# A nanobody against a bacterial PIN domain-containing protein

Target sequence: MRLLLDTPVALWTLTDDPRLSREARDLILDPANEICVSAVTLWEIAIKHGLDRQGMGAMPIGAHEAQVLFSATGYALIPITPEQAVIVETLPRIHADPFDRLLVAQGLTEALVLLTHDAVVASYNTRIIRV

Starting nanobody sequence: QWQLVESGGGLVQAGGSLRLSCTASGFDFDTAVFGWYRQTAGNEREWVAFITAKGDTYYADSVEGRFTISRDNAKNTVYLQMNSLKPEDTAVYYCAAYEYDRREATVTRYWGQGTPVTVSS

The site on this PIN domain protein was largely helical. Nonpolar target residues, including L14, I28, L29, V68 and L69, lay alongside the charged D16, R22, R25 and E65. The starting nanobody set its framework and CDR2 against target H64, E65 and V68, while its CDR3 loop reached across to target T13 and R25. Residues are numbered sequentially along each chain, not by an antibody scheme.

All structures and all changes in binding came from computation, and none from experiment.

## Round 1: V33I, T52D and V107L

Together, V33I, T52D and V107L were predicted to strengthen binding, and the design became the running best. In CDR3, V107 had rested against target L14 and made a backbone-to-backbone hydrogen bond with target T13. Leucine kept both, reached target L69 and added a backbone bond to target D16. Its longer side chain may have filled this nonpolar patch better.

In CDR1, I33 only grazed the target, as valine had, and in CDR2, D52 lost threonine's faint contact with target V68. Leucine offered the likeliest explanation, but its share was not isolated.

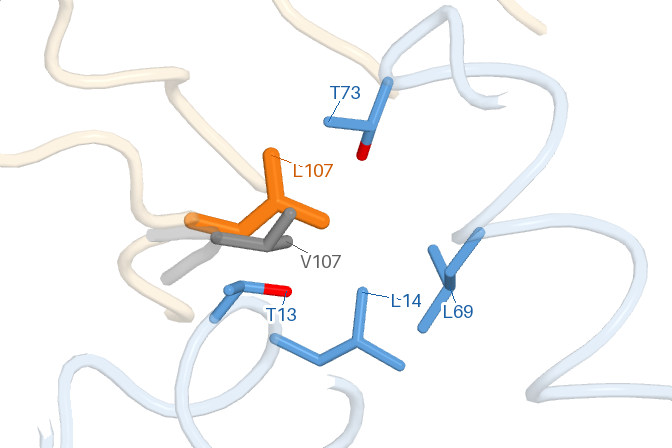
V107L beside target T13, L14, L69 and T73, with the old side chain gray, the new one orange and target residues blue. Dashes in these pictures mark polar contacts in a single prediction; the text goes by what most predictions agree on, which may be fewer bonds.

## Round 2: E104L and L107V

The CDR3 swaps E104L and L107V were predicted to weaken binding greatly and were dropped. Binder E104 had formed salt bridges with target R22 and R25, whereas uncharged leucine kept only the backbone hydrogen bond to R25. Returning to valine at 107 gave up target L69 and the backbone bond to target D16. Either set of losses could have mattered.

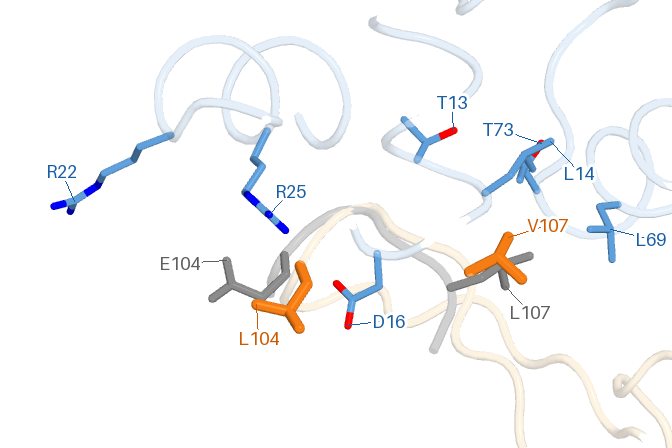
L107V and E104L with target T13, L14, D16, R22, R25 and L69.

## Round 3: L107I and T108Y

Pairing L107I with T108Y was predicted to weaken binding sharply, so the running best stood. Isoleucine touched target L14, L69 and T73 but lacked leucine's backbone bond to target D16. Next door, tyrosine lay against D16, which threonine had only brushed. Binder Y37 and W47 also lost their packing against target E65, and new hydrogen bonds elsewhere evidently did not compensate.

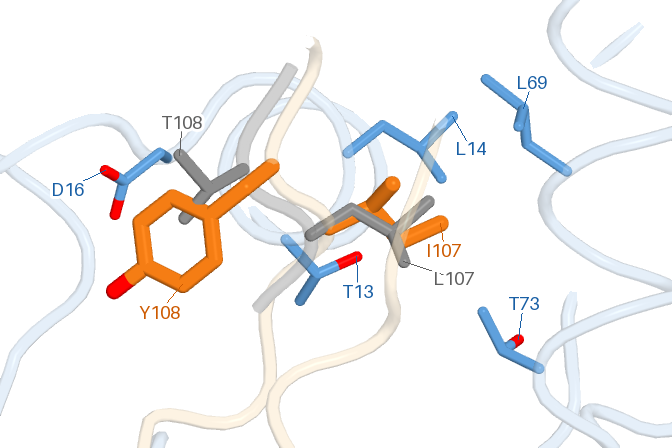
L107I and T108Y with target T13, L14, D16, L69 and T73.

## Round 4: D28I and L107I

D28I with L107I was predicted to weaken binding, and neither was kept. Binder position 28, in CDR1, had no lasting target contact before or after, which pointed to 107. Isoleucine again gained target T73 and lost the backbone bond to target D16. Like valine, it branches close to the backbone, which may have hindered the loop from forming that bond.

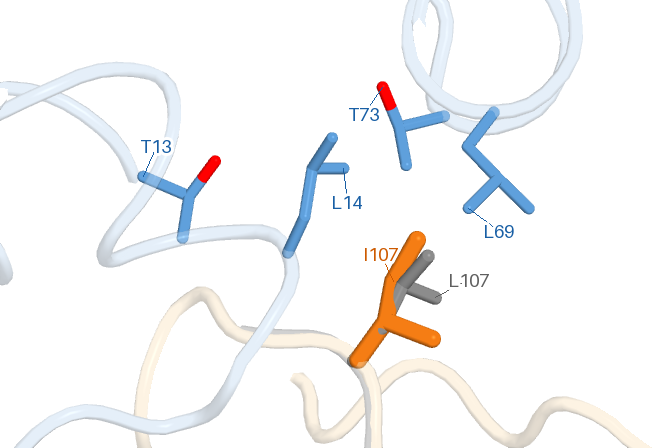
L107I among target T13, L14, L69 and T73.

## Round 5: F50W, A105P and T106H

A large loss of binding was predicted for F50W, A105P and T106H, and the set was discarded. In CDR2, F50 had lain on target E65, V68 and L69. In CDR3, A105 had nestled against target R25, I28 and L29, and T106 had hydrogen-bonded to target D16. The variant could not be placed reliably on the target, so its contacts were unknown. Added bulk or proline's backbone constraint might have spoiled the fit.

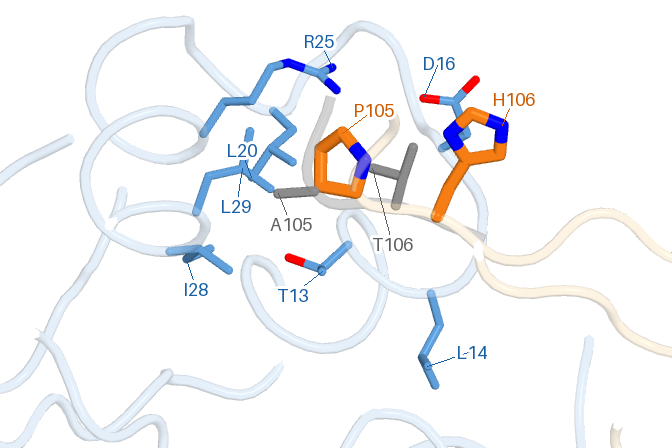
A105P and T106H with target T13, D16, R25, I28 and L29.

## Round 6: D101N and E104R

The swaps D101N and E104R were predicted to strengthen binding, and both entered the running best. Binder position 101, in CDR3, made no stable contact in either form. At 104, arginine exchanged glutamate's salt bridges to target R22 and R25 for one to target D16, and lay along R25 despite their like charges. This suggested that D16, already engaged by binder T106 and L107, was the more useful partner.

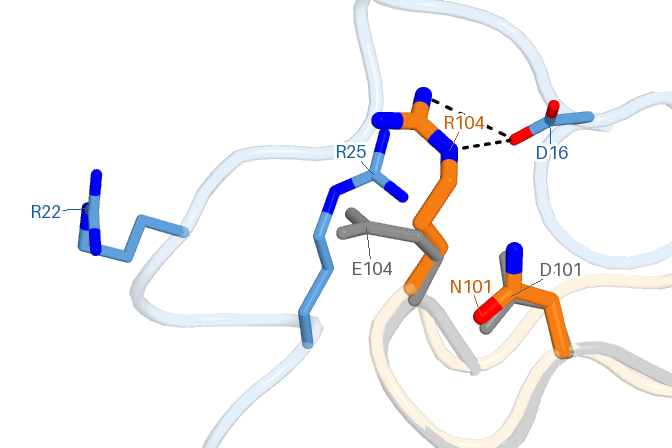
E104R and D101N with target D16, R22 and R25.

## Round 7: A32L and F50I

Binding was predicted to strengthen with A32L and F50I, which were carried forward. Neither alanine nor leucine at CDR1 position 32 engaged the target. At 50, isoleucine retained target V68 and L69 but no longer touched target E65. Elsewhere, binder D52 settled against target A72, and binder T108 gained a hydrogen bond to target D16. The smaller side chain at 50 perhaps let the surfaces seat more closely.

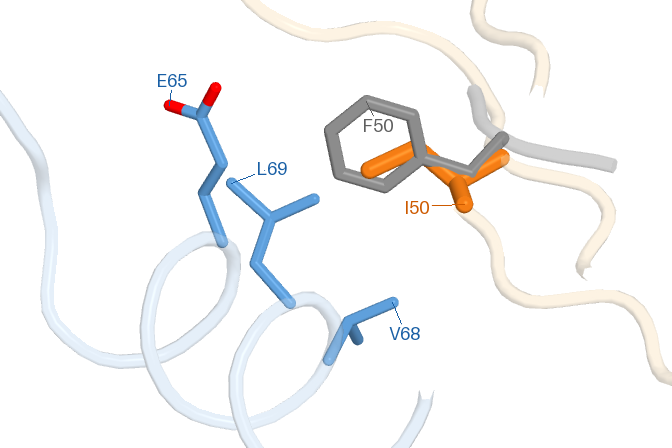
F50I facing target E65, V68 and L69.

## Round 8: D52Y and A105K

D52Y and A105K were predicted to weaken binding severely and were set aside. Tyrosine extended aspartate's contact with target A72 to V68 and hydrogen-bonded to the backbone of both. Lysine replaced alanine's packing against target R25, I28 and L29 with hydrogen bonds to target I28 and Y75, while binder T106 lost its bond to target D16. A long, charged side chain probably displaced CDR3 from a spot suited to a methyl group, though tyrosine could have contributed.

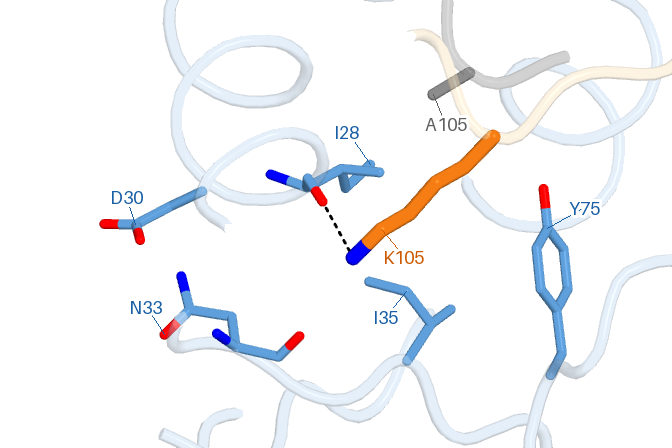
A105K with target I28, D30, N33, I35 and Y75, the old binder superimposed on the new pose.

## Round 9: Y100L and T106K

With Y100L and T106K in CDR3, predicted binding was far weaker, and the running best was unchanged. Leucine kept tyrosine's contact with target T73 but lost target L29. Lysine gave up threonine's packing on target T13 and hydrogen bond to target D16, and brought a positive charge near target R25. Binder R104 and L107 also lost their bonds to D16, suggesting a disturbance along the loop.

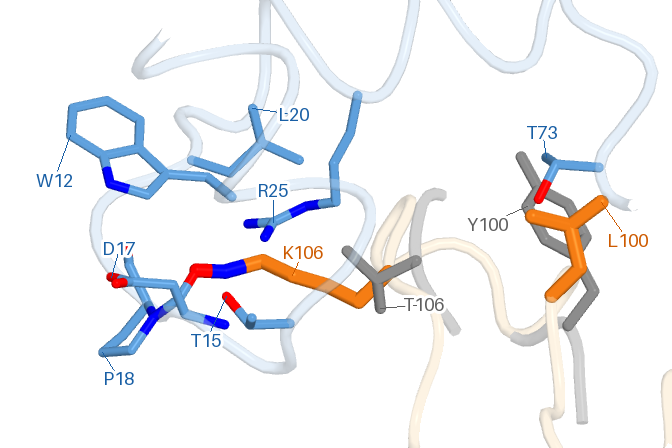
T106K and Y100L with target W12, T15, L20, R25 and T73.

## Round 10: D52E, Y98D and Y100I

The combination of D52E, Y98D and Y100I was predicted to weaken binding greatly and was not retained. Glutamate at 52 still met target A72. In CDR3, however, Y98 had covered target L69 and Y100 had spanned target L29 and T73, while their smaller replacements only skimmed the surface. The lost aromatic packing plausibly outweighed a salt bridge gained between binder R109 and target E65.

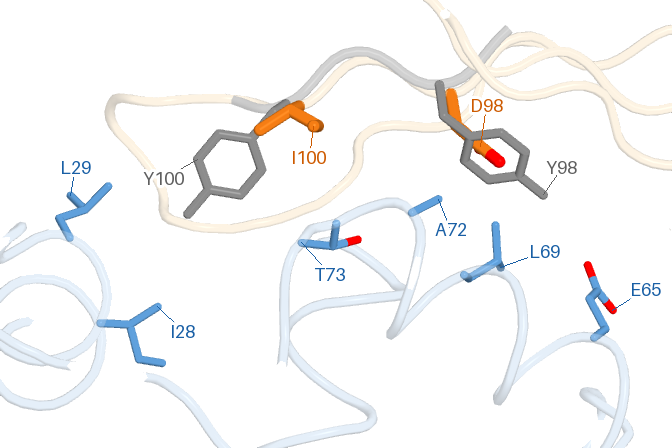
Y100I and Y98D with target L29, E65, L69, A72 and T73.

## Round 11: R104K and T108R

R104K and T108R were predicted to leave binding about the same, and the running best stayed. Lysine preserved the salt bridge to target D16 without arginine's packing on target R25. At 108, arginine lost threonine's hydrogen bond to D16, while binder R109 gained a salt bridge to target E65. Either positive residue seemed to serve at 104, although gains and losses may have cancelled.

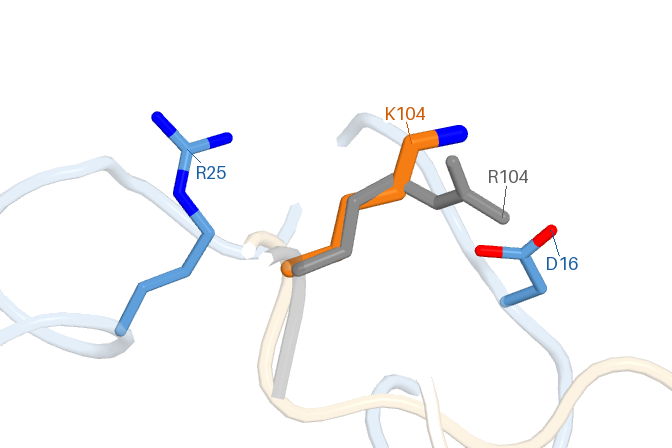
R104K beside target D16 and R25.

## Round 12: D52F and A105F

Much weaker binding was predicted for D52F and A105F, so both were dropped. Binder D52 had touched target A72, and A105 had fitted against target R25, I28 and L29. No dependable model of the new complex emerged. Crowding at 105 would agree with the proline and lysine results, but each of those swaps also had companions.

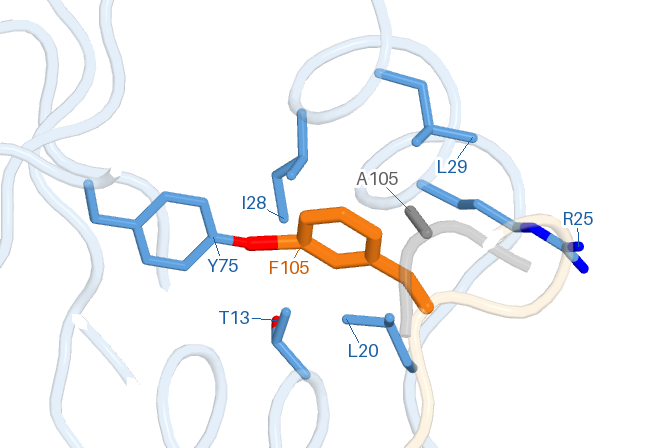
A105F with target T13, L20, R25, I28, L29 and Y75.

## Round 13: R104L and L107I

R104L and L107I were predicted to weaken binding and went no further. Leucine at 104 still lay against target R25 but could not form a salt bridge with target D16. Isoleucine at 107 traded target L14 for T73 and lost its backbone bond to D16. Binder T108 let go of D16 too, making the loosened hold on that aspartate a likely cause.

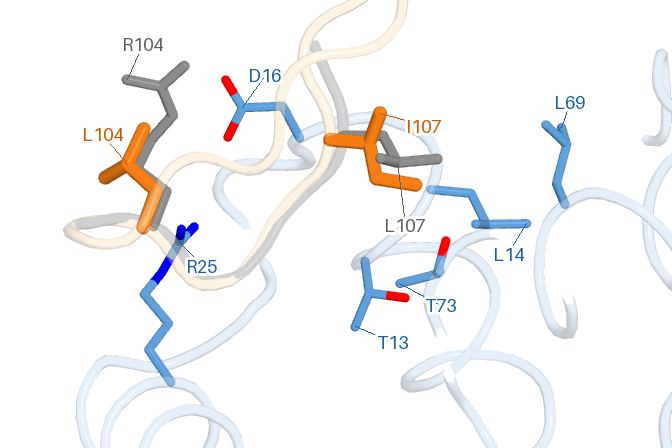
L107I and R104L with target T13, L14, D16, R25 and T73.

## Round 14: D52V and R104Y

Predicted binding weakened with D52V and R104Y, leaving the running best in place. Valine met target A72 as aspartate had. Tyrosine made a backbone hydrogen bond to target R25, but arginine's salt bridge to target D16 disappeared, as did the bond from binder T108. The missing positive charge again appeared to matter.

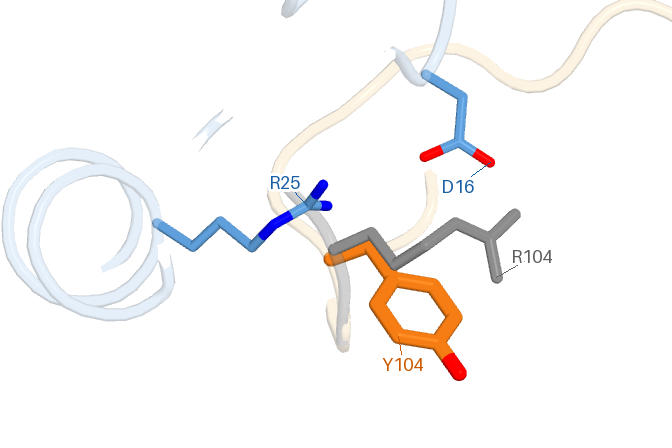
R104Y beside target D16 and R25.

## Round 15: R104H, L107R and R109K

The CDR3 swaps R104H, L107R and R109K were predicted to weaken binding sharply and were not adopted. Histidine, usually uncharged, stayed against target R25 but lost the salt bridge to target D16. Arginine at 107 kept leucine's backbone bonds and hydrogen-bonded to target T73, yet abandoned target L14. Lysine at 109 turned a glancing contact with target E65 into a salt bridge. These polar gains apparently could not make up for the lost D16 bridge and nonpolar packing.

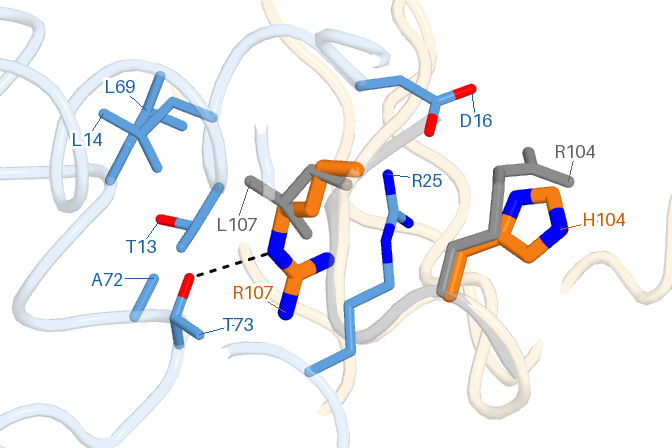
L107R and R104H with target T13, L14, D16, R25 and T73.

## The final design and what the predictions favored

The best design overall came from round 7. It carried A32L, V33I, F50I, T52D, D101N, E104R and V107L, and was predicted to bind far more strongly than the start, through a confidently modelled interface.

Final sequence: QWQLVESGGGLVQAGGSLRLSCTASGFDFDTLIFGWYRQTAGNEREWVAIIDAKGDTYYADSVEGRFTISRDNAKNTVYLQMNSLKPEDTAVYYCAAYEYNRRRATLTRYWGQGTPVTVSS

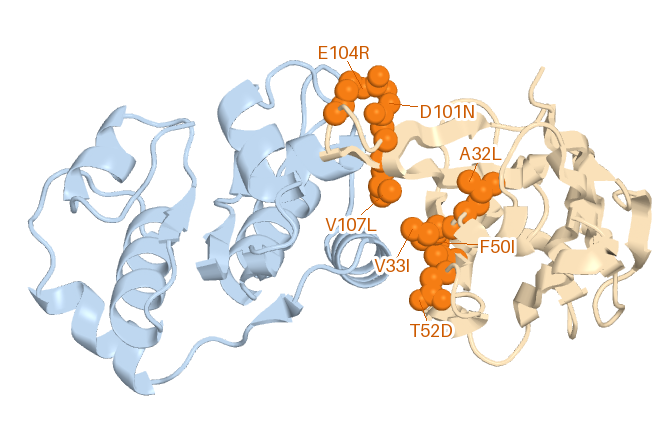
The final complex, with the target pale blue, the binder pale orange and side chains that differ from the start as orange spheres.

Because swaps always came in groups, preferences at single positions remained inferences. Above all, the predictions favored a CDR3 gathered around target D16: arginine or lysine at 104 for a salt bridge, threonine at 106 for a hydrogen bond, and leucine at 107 to combine backbone pairing with packing on target L14. They also favored a small alanine at binder 105 against target I28 and L29, tyrosines at binder 98 and 100 over target L69, L29 and T73, and a compact nonpolar isoleucine at binder 50 against target V68 and L69.

The predictions disfavored designs with a neutral residue at binder 104, bulk or proline at 105, histidine or lysine at 106, valine, isoleucine or arginine at 107, or smaller replacements for the tyrosines at 98 and 100. Extra polar contacts elsewhere did not rescue their predicted binding.